# Fitting a nanobody to a molybdopterin synthase sulfur carrier subunit

A binding site that mixes exposed hydrocarbon with charged groups poses two problems at once. Nonpolar side chains need a close-fitting cover, while charged and polar groups need new partners if they are to give up their water. The bacterial molybdopterin synthase sulfur carrier subunit presents such a surface, and the binder here is a nanobody (VHH). All structures and binding outcomes described below are computed predictions, and none has been measured.

Target sequence: MKIKVKYFLNFKKISGHSKEELFFKNEEVNVQDVFKVLNNKYQIEYKKVVSTGIVMVNNRSINQLKKENTILKDGDELIILPMISGG

Starting nanobody: QVKLEESGGGSVQTGGSLRLTCAASGRSIRILFMGWFRQAPGKEREFVSGILWSDGRTGYADSVKGRFTISRDNAKNTVDLQMNSLKPEDTAIYYCAAIARYEDDPRGDTYMYWGQGTQVTVSS

Structure prediction before any mutation:
Amino acid sequence: MKIKVKYFLNFKKISGHSKEELFFKNEEVNVQDVFKVLNNKYQIEYKKVVSTGIVMVNNRSINQLKKENTILKDGDELIILPMISGG
Amino acid sequence: QVKLEESGGGSVQTGGSLRLTCAASGRSIRILFMGWFRQAPGKEREFVSGILWSDGRTGYADSVKGRFTISRDNAKNTVDLQMNSLKPEDTAIYYCAAIARYEDDPRGDTYMYWGQGTQVTVSS
Repeated sequence: MKIKVKYFLNFKKISGHSKEELFFKNEEVNVQDVFKVLNNKYQIEYKKVVSTGIVMVNNRSINQLKKENTILKDGDELIILPMISGG
Repeated sequence: QVKLEESGGGSVQTGGSLRLTCAASGRSIRILFMGWFRQAPGKEREFVSGILWSDGRTGYADSVKGRFTISRDNAKNTVDLQMNSLKPEDTAIYYCAAIARYEDDPRGDTYMYWGQGTQVTVSS
């Protein structure tokens, strides 16, 4: 399963990428699984991101879905953007 | 191609007000986020305010809370930033930013777009 991650602003600087493709062997992958990889690679922690920014899957905020338990499909795009909630 | 057009910048005295407007244009665009960033001389670009298009959630930097108000017009794909009680520290180039995708793009890729910036100068 391939998941596309897009990094904006501070996350682009932290990761060294504007975008990245992550590959999972599992048949079922959720947002939490993606963040385990992001935390391992870049110390981008799910709880910190959602408290100060946005996590989106394709066109929707994960708050409108199942949050960290949102199931992803092959080719889905995960977007992380800092600083939406104020300073 | 998404285009962001900013207006409303200028010079005011401390305590004054300005209203910035940004309009996003492009064929068949879906906006996910629009907002404002600013960059003062010798400093990094910083978040000012933004709005999430899906649910209308707004955010503000601590330095502008209570003084600035962001609003949107979904039909026109515009955001306005009402800036009240301006201080010399608010002097910067203000950039509109948008995260958007083309609805007619088969791949559905999402990109971040930036305006050219508008100068805001607040004198003592």

Residues are numbered sequentially along each chain, without an antibody numbering scheme. In the starting model, the nanobody's framework and CDR loops cover a nonpolar patch that includes target F8, L9, L81, M83 and I84. CDR1 and CDR2 reach target M56, N59 and Q64, while CDR3 meets the charged K4, K6 and E77. Each trial mutates the best design so far, called the incumbent, and is compared with it. Mutations always refer to the nanobody.

## The CDR1 and CDR2 side

Trial 1, L52P, ranks about the same as the starting design, which remains the incumbent. This CDR2 leucine rests against target I54 and M56, whereas proline reaches only I54. Nearby, binder F33 picks up target I54 and binder S54 hydrogen-bonds to the backbone of target S61, while binder R57 loses its backbone bond. These gains and losses may roughly cancel.

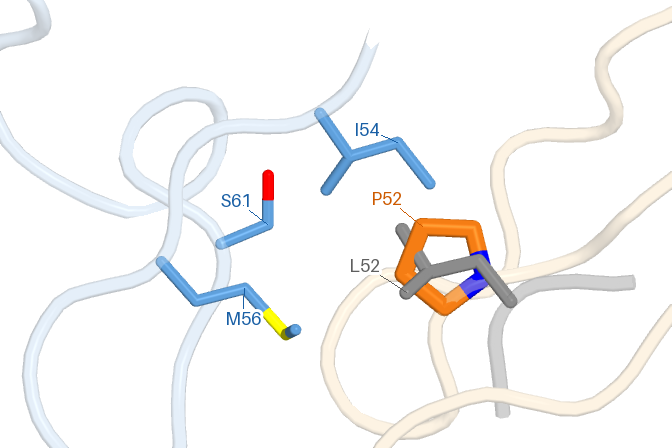
L52P with target I54, M56 and S61; close-ups show the old side chain in gray, the new one in orange and target residues in blue. Each close-up shows one of several predicted models, with close polar atoms joined by dashes; the text goes by what most predictions agree on, which may be fewer bonds.

With R57D, also in CDR2, trial 2 is predicted to bind more weakly and is set aside. Arginine donates a hydrogen bond to the backbone of target G53. Aspartate cannot donate that bond and reverses the charge, but the variant has no reliable pose to show which difference matters.

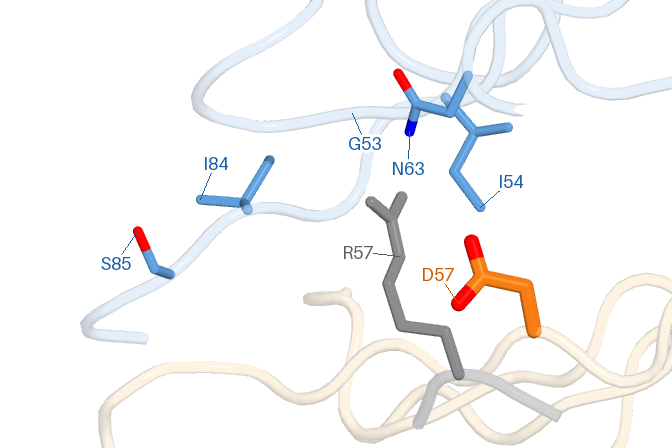
R57D with target G53, I54 and N63.

Trial 3 combines R30P + F33L in CDR1 and leaves predicted binding essentially unchanged, so neither is kept. Proline only grazes target N59, where arginine had rested. Leucine retains target I84 and exchanges L81 for M83, and framework F37 also reaches M83. Several polar contacts elsewhere disappear. Position 33 seems able to cover this nonpolar patch without an aromatic ring.

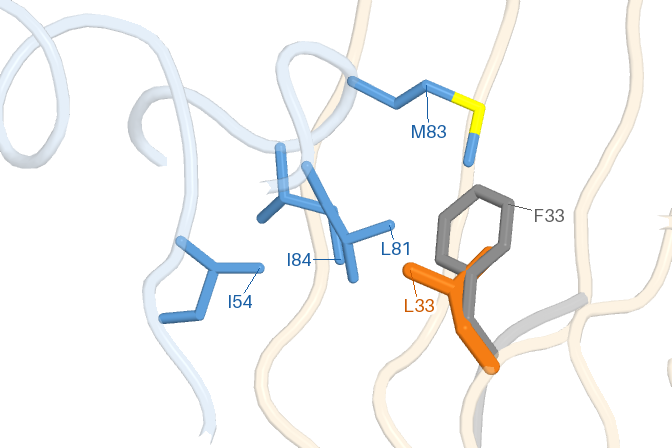
F33L with target L81, M83 and I84.

R57K ranks better in trial 4 and becomes the incumbent. Lysine gives up the hydrogen bond to target G53 and finds no lasting contact in its place, so the contacts do not explain the gain. That bond is evidently dispensable, and the contrast with aspartate suggests that charge may matter more here.

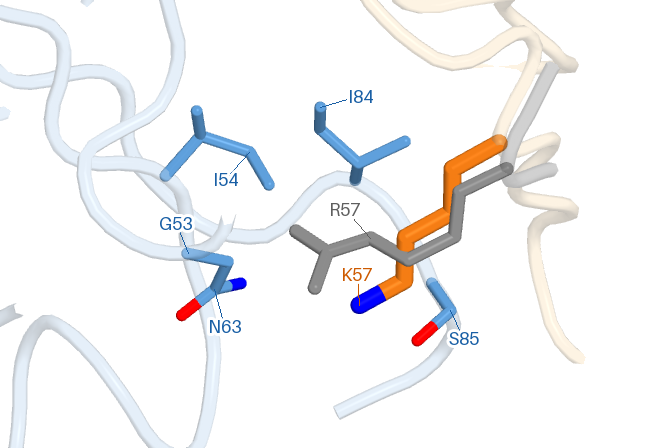
R57K with target G53, I54 and N63.

## CDR3 and the neighboring loops

Predicted binding is weaker in trial 5, L32N + D55S + M112E, and the incumbent stays. Beforehand, binder L32 lies against target M56 and N59, D55 against target Q64, and CDR3 M112 against target F8 and L9. The variant cannot be placed with confidence. Putting polar groups against nonpolar partners is a plausible cost, although no single mutation can be blamed.

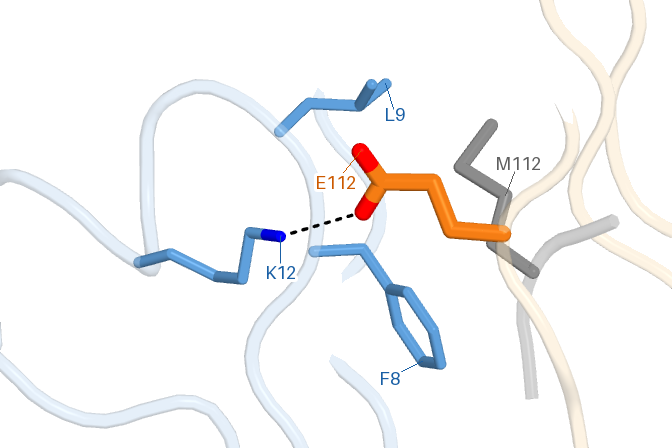
M112E with target F8, L9 and K12.

Trial 6, D109Y, ranks far worse and is discarded. In the incumbent, this CDR3 aspartate forms a salt bridge with target K19 while sitting close to the like-charged target E77. Tyrosine removes both the attraction and the repulsion. With no dependable pose, it is unclear whether the loss reflects the missing charge or the fit of this particular ring.

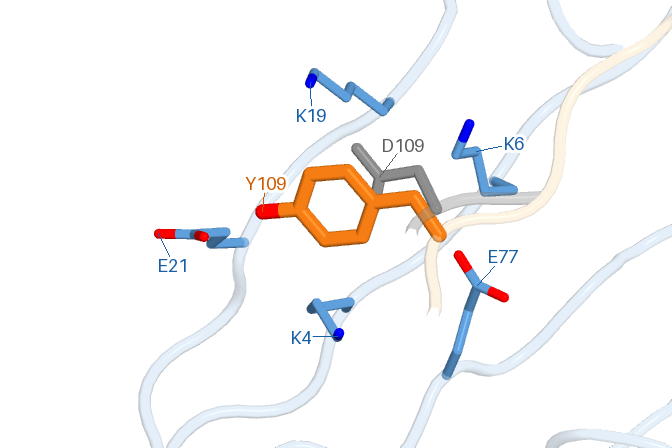
D109Y with target K4, K19 and E77.

T110S, in trial 7, is predicted to bind more tightly and is carried forward. Threonine hydrogen-bonds to target E77, bonds through its backbone to K6, and touches I79. Serine gives up the I79 contact but keeps those bonds and adds a backbone bond to E77. The backbone of binder R107 also bonds to target K4. Removing a methyl group may let the loop settle into better hydrogen-bonding geometry.

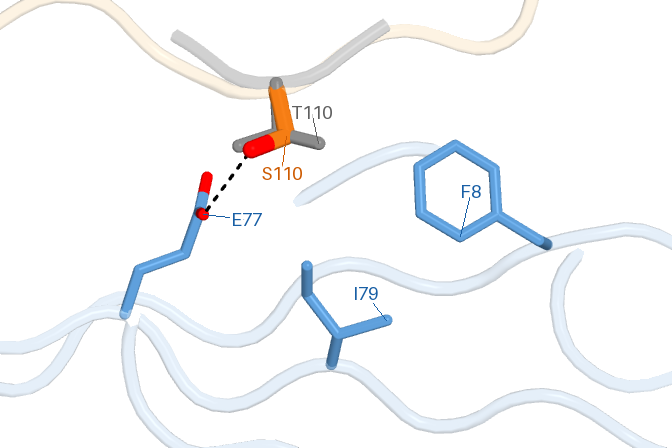
T110S with target F8, E77 and I79.

Next along the loop, Y111E makes predicted binding stronger, and trial 8 becomes the incumbent. Tyrosine only brushes target K6 and F8. Glutamate forms a salt bridge with K6, and binder D109 now leans against that lysine too. The likely benefit is that a large, poorly engaged side chain gives way to one that complements the nearby charge.

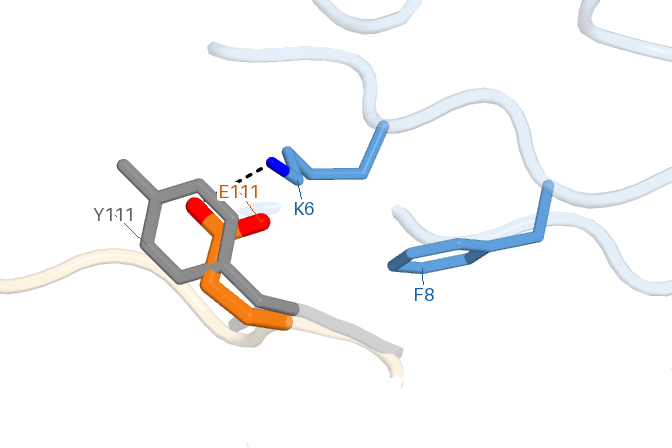
Y111E with target K6 and F8.

Trial 9 pairs L32V + M112Q and is predicted to bind far more weakly, so both are dropped. Valine preserves the contact with target M56, but glutamine retains only F8 of methionine's partners and lets go of L9. Binder R30, F37 and S54 also lose contacts, with target N59, M83 and Q64 respectively. Suspicion falls on the polar amide at a nonpolar patch, though this trial cannot separate the mutations.

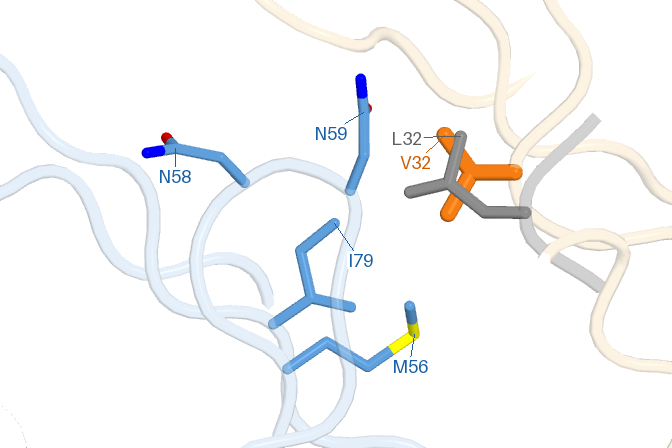
L32V with target M56, N58 and N59.

D55G + S110D + M112W ranks far worse in trial 10, leaving the incumbent in place. The mutations remove the side chain that meets target Q64, put a carboxylate where serine bonds to the acidic target E77, and add bulk beside target F8 and L9. Repulsion and crowding are both reasonable explanations, but the pose is too uncertain to confirm either.

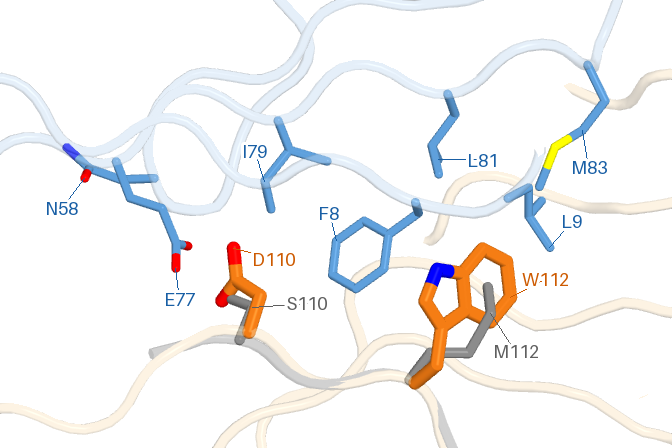
M112W and S110D, laid onto the incumbent's pose, with target F8, L9 and E77.

Trial 11, S54L + R107L + D109W, ranks better, and all three mutations are kept. In CDR2, leucine trades serine's hydrogen bonds to target Q64 for packing against R60. Position 107 makes only glancing contact with target K4 before and after. Tryptophan gives up aspartate's salt bridges to target K4 and K19, escapes the repulsion from E77, and spreads across K4, K6, K19 and E21. Binder G108 gains a backbone bond to K4, and binder R101 pairs with E77 while approaching the like-charged K4.

Lysine and glutamate have hydrocarbon stems, which can support a broad ring. That may help here, but the gain belongs to the combination, and the contacts do not show why tyrosine alone fared so differently.

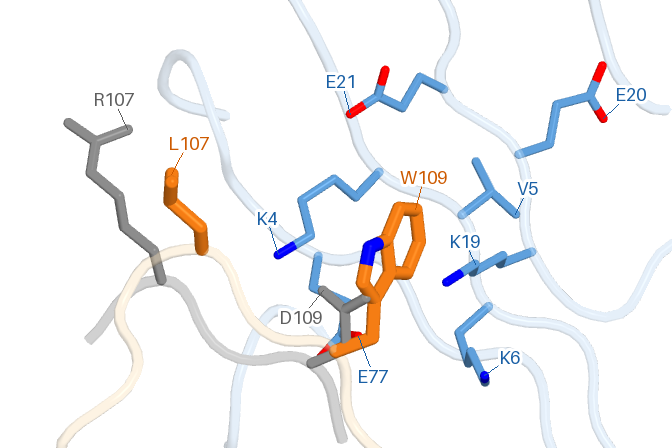
D109W and R107L with target K4, K6, K19 and E21.

## Around the nonpolar patch

R30S produces no clear change in predicted binding in trial 12, and arginine is retained. Serine loses the CDR1 contact with target N59, while binder R101 no longer sits close to target K4. Together with the earlier proline variant, this suggests that position 30 contributes little.

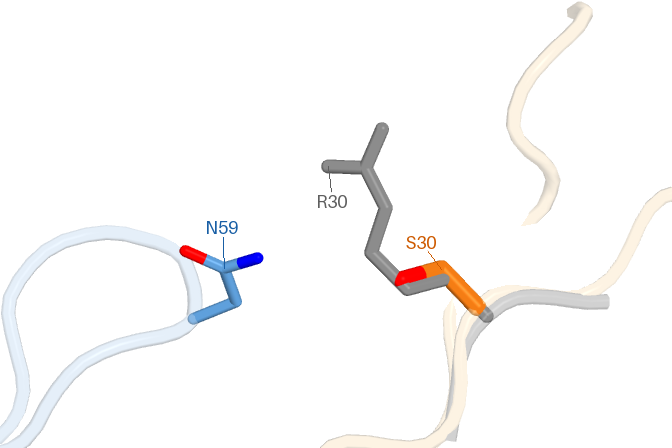
R30S with target N59.

Predicted binding is far weaker with L52F, so trial 13 is rejected. Leucine sits against target I54 and I84. Phenylalanine keeps I54 and reaches L81 and M83 instead of I84, while binder F33 and F37 both lose M83. The larger ring appears to disturb its neighbors' packing, at a position where the smaller proline was tolerated.

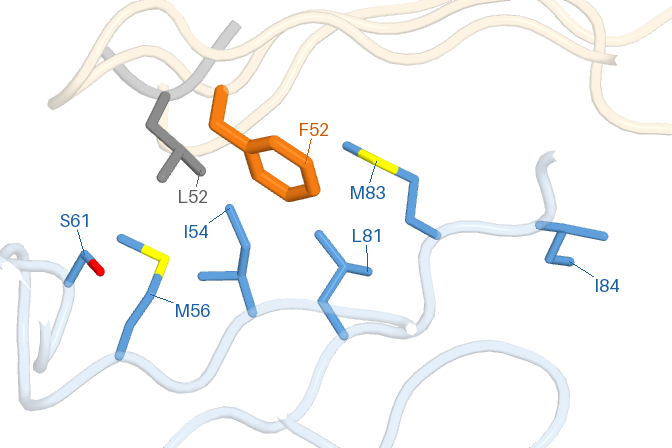
L52F with target I54, L81, M83 and I84.

Trial 14, M112V, also ranks far worse and is not kept. Like glutamine, valine touches target F8 but misses L9, and binder F37 again loses target M83. A new hydrogen bond from binder D55 to target Q64 does not compensate. This isolated mutation suggests that nonpolar character is insufficient and that methionine's length and flexibility matter too.

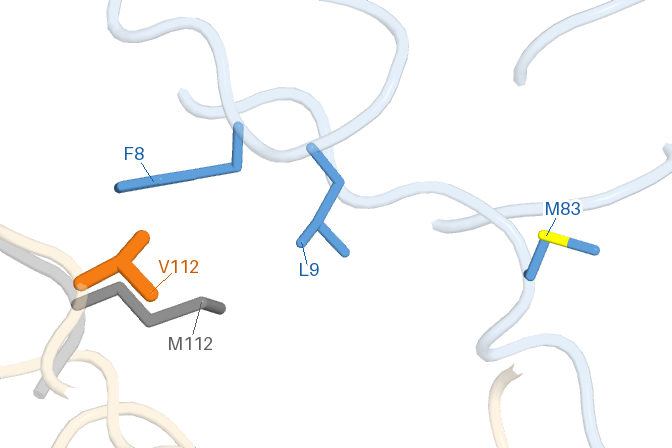
M112V with target F8, L9 and M83.

## Where CDR1 and CDR2 meet the target's loop

In trial 15, L32V + L54Y is predicted to bind more tightly and becomes the incumbent. Leucine at 32 touches target N59, whereas valine touches both M56 and N59. Tyrosine at 54 keeps target R60 and extends to N59, plausibly because a flat ring suits amide and guanidinium groups. The credit cannot be divided, but valine's presence here supports M112Q as the main liability in trial 9.

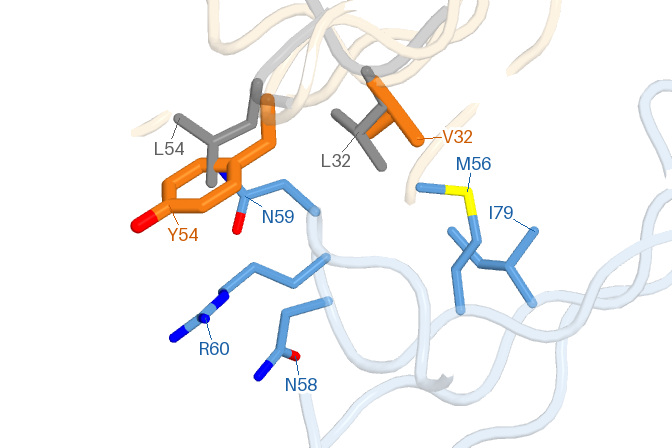
L32V and L54Y with target M56, N59 and R60.

F33E + Y54F + L107E, trial 16, is predicted to bind far more weakly and is discarded. Glutamate at 33 keeps target I84 but loses M83. Phenylalanine at 54 leaves target N59 and R60 for Q64, and glutamate at 107 merely skims target K2 and K4. Binder V32 loses M56 and N59, and binder I99 loses L81. A charge against the nonpolar patch is a likely cost, though the missing tyrosine hydroxyl could contribute.

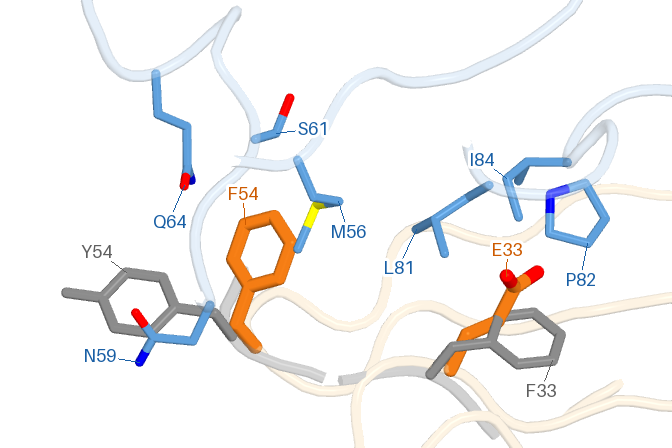
F33E and Y54F with target N59, Q64, L81 and I84.

## What the target asks of a binder

The best design comes from trial 15 and carries L32V + S54Y + R57K + R107L + D109W + T110S + Y111E. It ranks far better than the start, and its interface is predicted with confidence.

Final nanobody: QVKLEESGGGSVQTGGSLRLTCAASGRSIRIVFMGWFRQAPGKEREFVSGILWYDGKTGYADSVKGRFTISRDNAKNTVDLQMNSLKPEDTAIYYCAAIARYEDDPLGWSEMYWGQGTQVTVSS

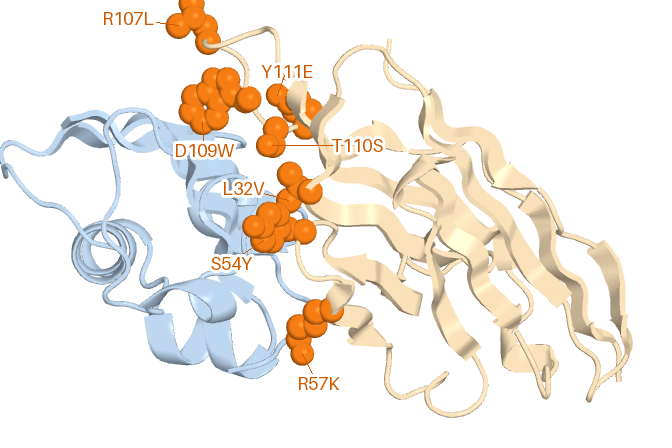
The final complex, with the target in pale blue, the binder in pale orange and side chains that differ from the start as orange spheres.

The predictions favor a closely fitted nonpolar center. Binder M112 spans target F8 and L9, supported by I99 against F8 and L81 and by framework F37 and W114 against L9. Binder F33 and F47 cover target M83 and I84, and L52 fits against I54, M56 and I84. Methionine is preferred at 112, where every variant with a replacement ranks worse. Position 52 appears to need a modest size, and position 33 a nonpolar side chain.

Along the charged surface, the predictions favor a small hydroxyl side chain at 110 for target E77, an acid at 111 for target K6, and CDR3 backbone bonds to K4, K6 and E77. Tryptophan at 109 across the lysine-rich surface, and V32 with Y54 around target M56, N59 and R60, are favored within the combinations tested. Lysine is preferred at 57 despite lacking a steady contact, while position 30 is permissive.

The changes to avoid are phenylalanine at 52, aspartate at 57, tyrosine alone at 109 and a short branched side chain at 112. With less certainty, because they occur only in combinations, the predictions also disfavor polar or bulky replacements at 112 and acids at 33 or 110.